Designing a minibinder against a bacterial M67 family peptidase

Target sequence: MLRMTRELYDELTAHARTAYPRECCGVLVGTASEVKVVERVVRTENRNTERAGDRYEISPADLNRIDKEARAEGLDVLGFYHSHPDHADRPSRFDRERGQPWYSYLIVSVRGGRVESARSWCFEEPDEPFAEEALEIA

Starting binder sequence: SALEKIKREFRDSLKQMREFRKTASEEDKKVIDAALKALHRFLLLGNEDDLDEFVRIVSKLKSDEKSAKDIIAKAILLRKRYKIIMRERRARQ

All structures and binding effects here are computed estimates that only experiments could confirm.

1. The starting binder is the template, the design to beat. Its K15 rests against target E125, L43 grazes Q100, L45 lies across L63, N64 and D67, and D50 pairs with R71. Are K15→T, L43→M, L45→W and D50→L together beneficial, detrimental or neutral? Strongly detrimental, by prediction. No reliable binding pose emerges. Tryptophan may crowd the target helix, and leucine cannot keep the salt bridge, but neither effect is isolated.

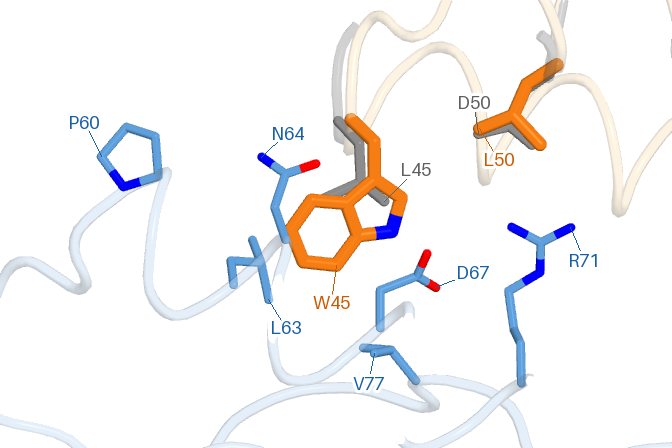
L45→W and D50→L are overlaid on the template's pose near target L63, N64, D67 and R71, with old side chains gray, new ones orange and target residues blue. Only one of the repeated predictions is pictured each time, with dashes for its possible hydrogen bonds; the text counts only contacts that most of the models share.

2. Binder R41 lies against target D67 and the like-charged R71, while L43 just reaches Q100. Do R41→W and L43→R hurt or help? They are predicted to hurt badly. The candidate has no dependable placement. A rigid indole may fit poorly where flexible arginine meets charged residues, and a charge at 43 could disturb the binder's own packing.

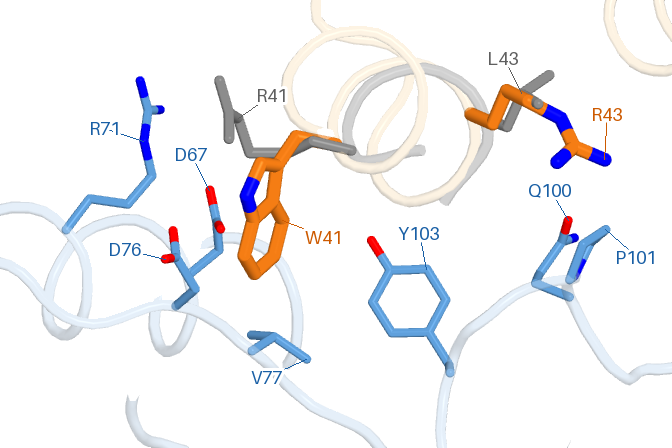
R41→W and L43→R are overlaid on the template's pose near target D67, R71 and Q100.

3. Binder K37 forms a salt bridge with target D76. H40 nestles against P101, W102 and Y103, hydrogen bonding to P101's backbone and, through its own backbone, to Y103. Do K37→L and H40→S impair binding? Yes, predicted binding is impaired. L37 touches D76 and W102 but cannot pair charges. S40 still meets W102 and Y103 without the hydrogen bonds, and binder R18 loses its salt bridge to E125. These polar losses probably outweigh leucine's added contact.

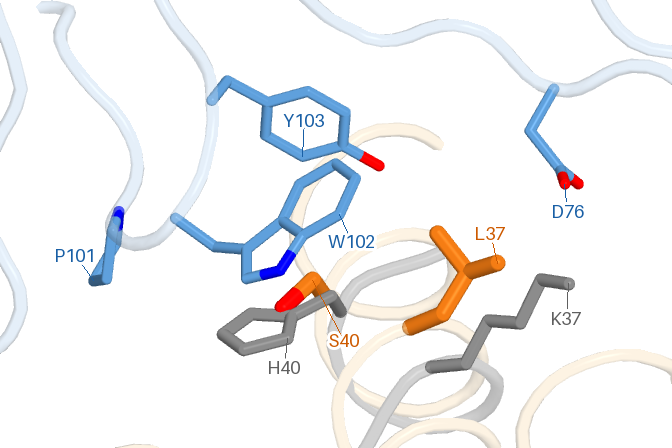
H40→S and K37→L are shown with target D76, P101, W102 and Y103.

4. Binder R41 and L45 both lean on the target helix carrying D67. Is it true that a candidate with R41→M and L45→M would outperform the template? False, it is expected to fall far short. Its pose is uncertain. Methionine preserves much of arginine's reach, so length alone may not suffice here, though replacing leucine's branched shape could matter too.

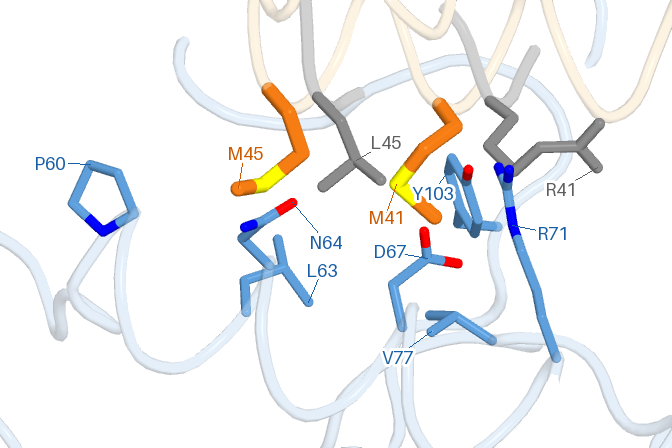
R41→M and L45→M are shown with target L63, N64, D67 and R71.

5. With binder R41 against target D67 and R71, and L43 skimming Q100, which label suits R41→K with L43→T: beneficial, detrimental or neutral? The prediction is detrimental. K41 pairs with D76 but gives up the packing while staying near positive R71, and T43 still only skims Q100. Binder K15 leaves E125, and H40 loses its hydrogen bond to P101. Charge alone may not replace arginine, and threonine may also weaken the helix.

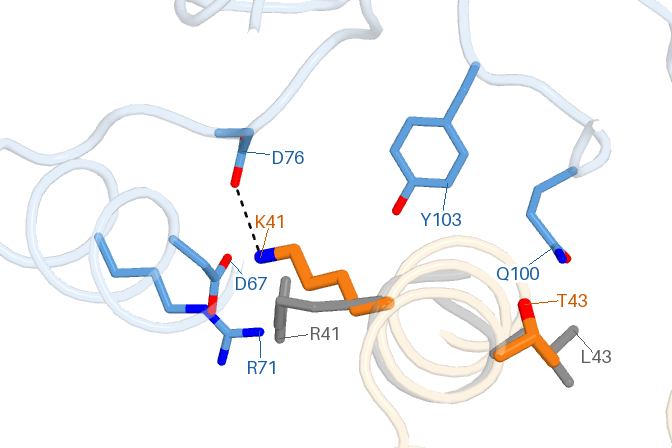
R41→K and L43→T are shown with target D67, R71, D76 and Q100.

6. Binder R18 bridges to target E124 and E125, H40 holds the P101–Y103 loop, L45 covers L63, N64 and D67, and D50 pairs with R71. Would R18→S, H40→Y, L45→V and D50→R help or hurt? They hurt severely in the prediction. No trustworthy complex forms. Removing a positive charge beside the glutamates and adding one near R71 are plausible causes, though the other mutations may contribute.

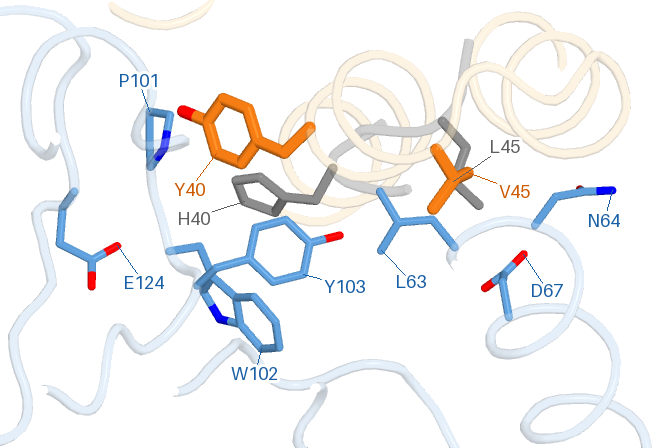
H40→Y and L45→V are shown with target L63, N64, D67 and P101–Y103.

7. Binder R18, H40 and D50 have those same partners, and N47 hydrogen bonds to target N64. Is binding impaired by R18→H, H40→N, N47→L and D50→K? Yes, computed binding is weaker. H18 keeps a hydrogen bond to E124's backbone but no salt bridges, and N40 touches only P101. L47 merely brushes N64, as K50 does D67. Binder L14 and K15 shift toward P126, and K15 pairs with D127, apparently too little to repay the lost polar contacts.

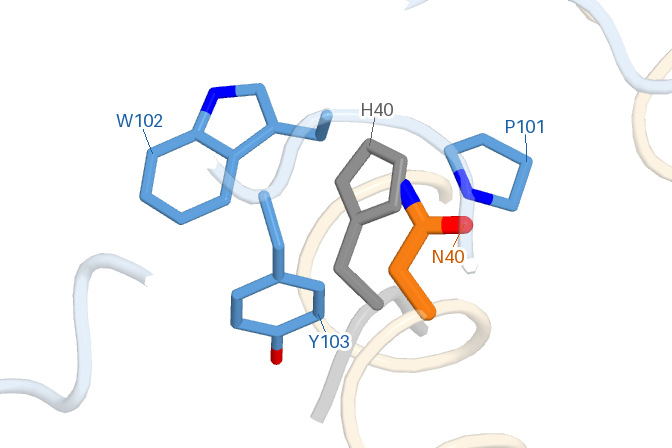
H40→N is shown with target P101, W102 and Y103.

8. Binder F10 has no consistent target contact, while H40 sits against P101, W102 and Y103. Would F10→L with H40→R outperform the template, true or false? True, it is predicted to do better, and it becomes the template. R40 gives up P101 but keeps the aromatic contacts and backbone hydrogen bond to Y103, while binder R41 gains salt bridges to D67 and D76. Arginine's long, cationic side chain may suit the rings. L10 stays off the target but could contribute through the fold.

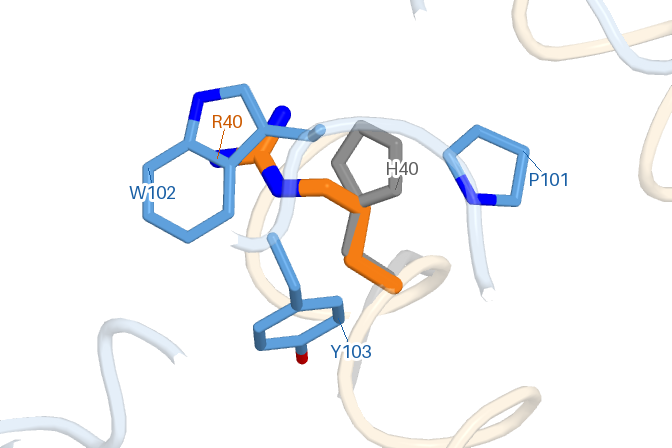
H40→R is shown with target P101, W102 and Y103.

9. Binder R11 now rests on target P126, while I6, D49 and R79 make no regular target contact. Is the combination of I6→V, R11→N, D49→E and R79→Q beneficial, detrimental or neutral? Beneficial, as modelled, so all four mutations enter the template. N11 still meets P126, and the others remain off the interface. Binder R41 gains packing against D67, while L14 leaves P101. These small shifts do not clearly explain the gain.

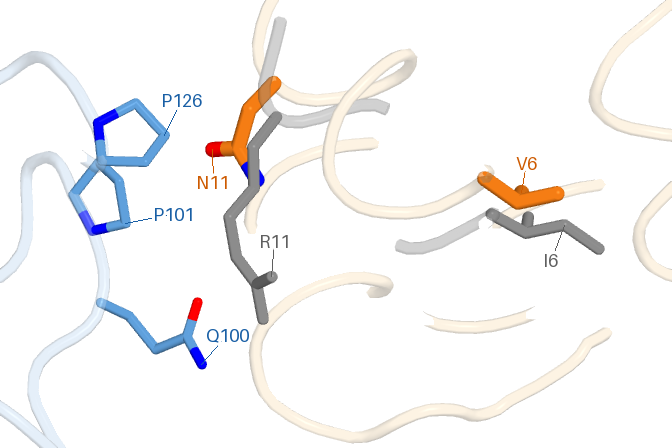
R11→N and I6→V are shown with target Q100, P101 and P126.

10. Binder K15 touches target E125, K37 pairs with D76, L44 fits against L63, F80 and Y103, and L45 meets L63 and D67. Do K15→L, K37→L, L44→F and L45→I hurt or help? They are expected to hurt greatly. F44 adds Q100 and I45 keeps the old partners, but L15 hardly reaches E125, and L37 trades its salt bridge for contact with W102. Binder R40 loses Y103, N11 loses P126, and D50 approaches the like-charged D67. Bulkier phenylalanine may displace the helix, compounding the loss of the lysines.

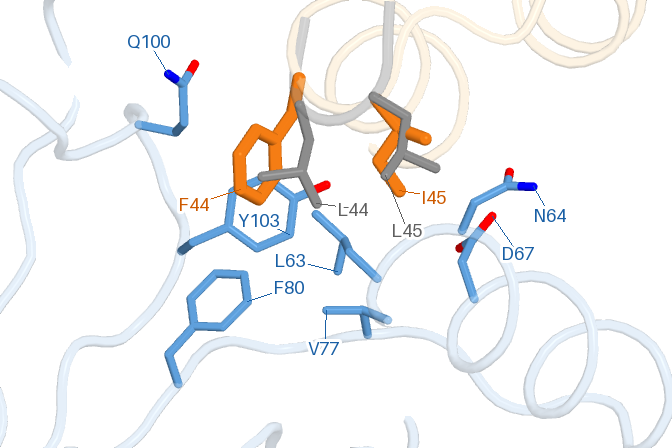
L44→F and L45→I are shown with target L63, D67, F80, Q100 and Y103.

11. Binder R40 lies along target W102 and Y103, with a backbone hydrogen bond to the latter, and F54 has no steady partner on the target. Do R40→Y and F54→Q impair binding? Yes, the prediction is weaker binding. Y40 touches P101, W102 and Y103, but the backbone hydrogen bond passes to binder R41. Binder L14 and R18 gain packing against P126 and E124. The contacts leave the decline unclear; losing arginine's charge could matter, or Q54, still off the target, could loosen the binder's core.

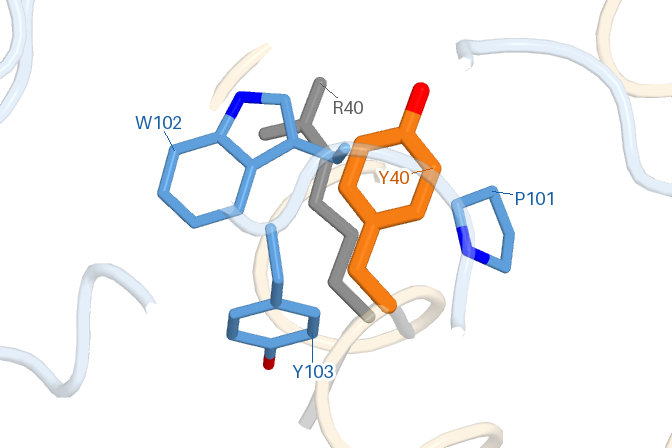
R40→Y is shown with target P101, W102 and Y103.

12. Binder L43 grazes target Q100, and L44 sits among L63, F80 and Y103. Is it true that L43→E with L44→F would beat the template? False, it is predicted to underperform by a wide margin. F44 keeps the same partners, and E43 only brushes Q100 and P101, so the contacts do not explain the drop. A tight fit for the ring or a partly buried glutamate are possibilities.

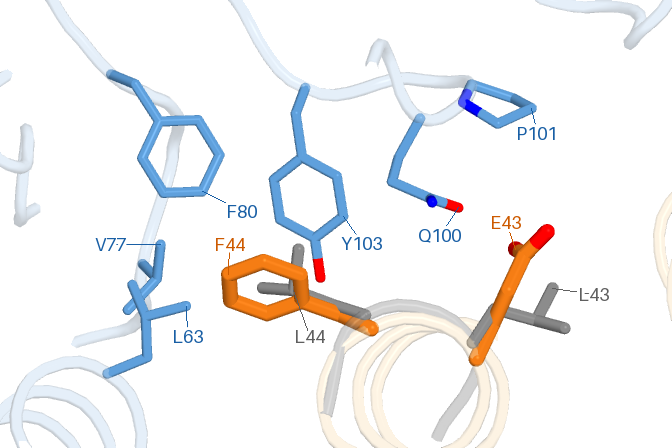
L44→F and L43→E are shown with target L63, F80, Q100, P101 and Y103.

13. Binder R41 adjoins target D67 and R71, and L44 occupies the hydrophobic patch of L63, F80 and Y103. Should R41→Q with L44→S be called beneficial, detrimental or neutral? Highly detrimental, according to the prediction. The candidate finds no convincing pose. Small, polar serine probably leaves the patch uncovered, while glutamine removes the charge beside D67.

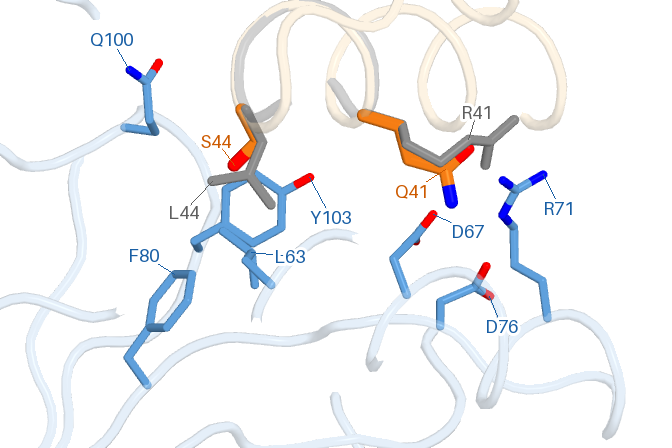
R41→Q and L44→S are overlaid on the template's pose near target L63, D67, R71, F80 and Y103.

14. Binder K15 meets target E125, R41 meets D67 and R71, L44 covers the hydrophobic patch, and D50 now scarcely reaches R71. Will K15→Q, R41→N, L44→F and D50→S help or hurt? They hurt predicted binding sharply. The binder's position is unresolved. Shortening and neutralizing residue 41 while enlarging 44 may spoil the helix's fit, although no single mutation can be blamed.

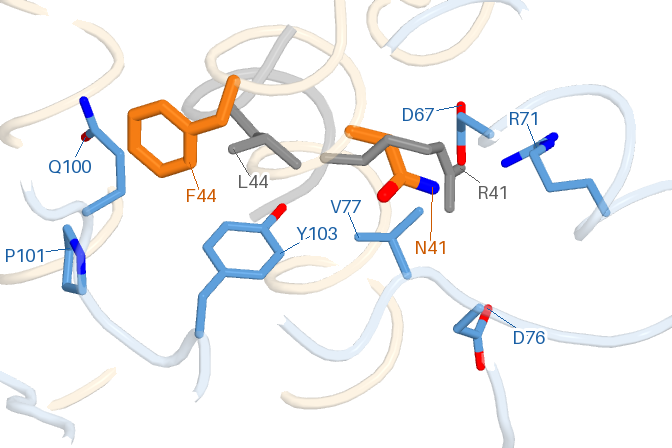
L44→F and R41→N are shown with target D67, R71, Q100 and Y103.

15. Binder R41, L43, L44 and L45 together face target L63, D67, R71, F80, Q100 and Y103. Do R41→L, L43→M, L44→Q and L45→M impair binding? Yes, modelled binding is heavily impaired. No credible arrangement appears. The mutations put a nonpolar residue beside charges and a polar one against the hydrophobic patch, probably a mismatch at both sites.

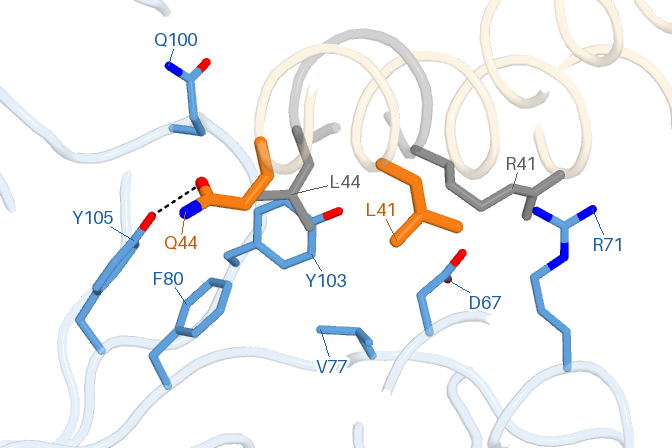
L44→Q and R41→L are shown with target D67, R71, F80 and Y103.

16. Binder N47, in a loop, hydrogen bonds to target N64, while L10, D12 and K83 lack lasting target contacts. Would L10→F, D12→E, N47→G and K83→R outperform the template, true or false? False, the candidate is expected to do much worse. None of the new residues steadily touches the target, and binder R41 loses its packing against D67. Glycine removes the hydrogen bond and may loosen the loop, though restoring F10 or the other substitutions could contribute.

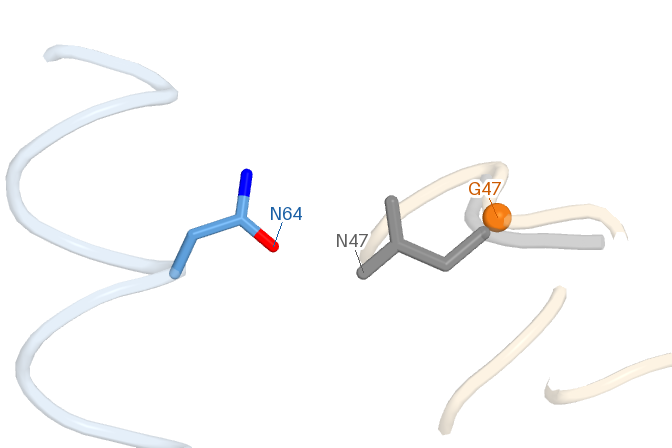
N47→G is shown with target N64.

The best design by prediction is candidate 9, which carries I6→V, F10→L, R11→N, H40→R, D49→E and R79→Q and has a confidently modelled interface.

Final binder sequence: SALEKVKRELNDSLKQMREFRKTASEEDKKVIDAALKALRRFLLLGNEEDLDEFVRIVSKLKSDEKSAKDIIAKAILLQKRYKIIMRERRARQ

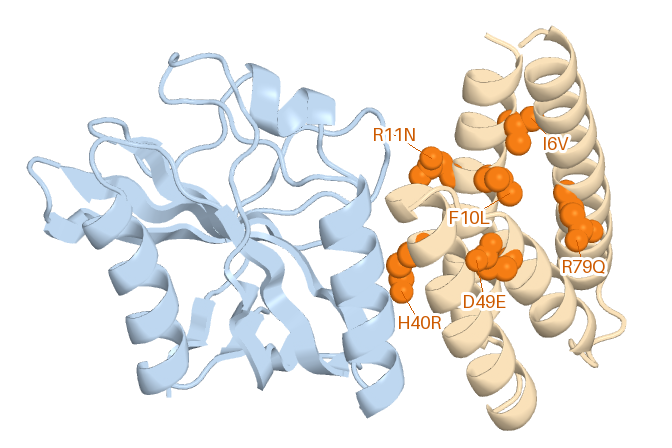
The final complex is shown with the target pale blue, the binder pale orange and side chains that differ from the start as orange spheres.

The predictions favor a binder whose second helix carries the interface, with leucine at 44 against target L63, F80 and Y103, and leucine at 45 against L63 and D67. They favor arginine at 40 along W102 and Y103, with its backbone hydrogen bond to Y103, and arginine at 41 beside D67, despite nearby R71. Around this center, the preferred design has K37 pairing with target D76, R18 pairing with E124 and E125, K15 against E125, N11 against P126 and N47 hydrogen bonding to N64.

The predictions argue against aromatic or polar residues at binder position 44, against replacing R41, L43 or L45, and against removing the positive charges facing the target's acidic residues or the hydrogen bond at 47. Because every candidate combines mutations, these preferences are inferences from groups of changes.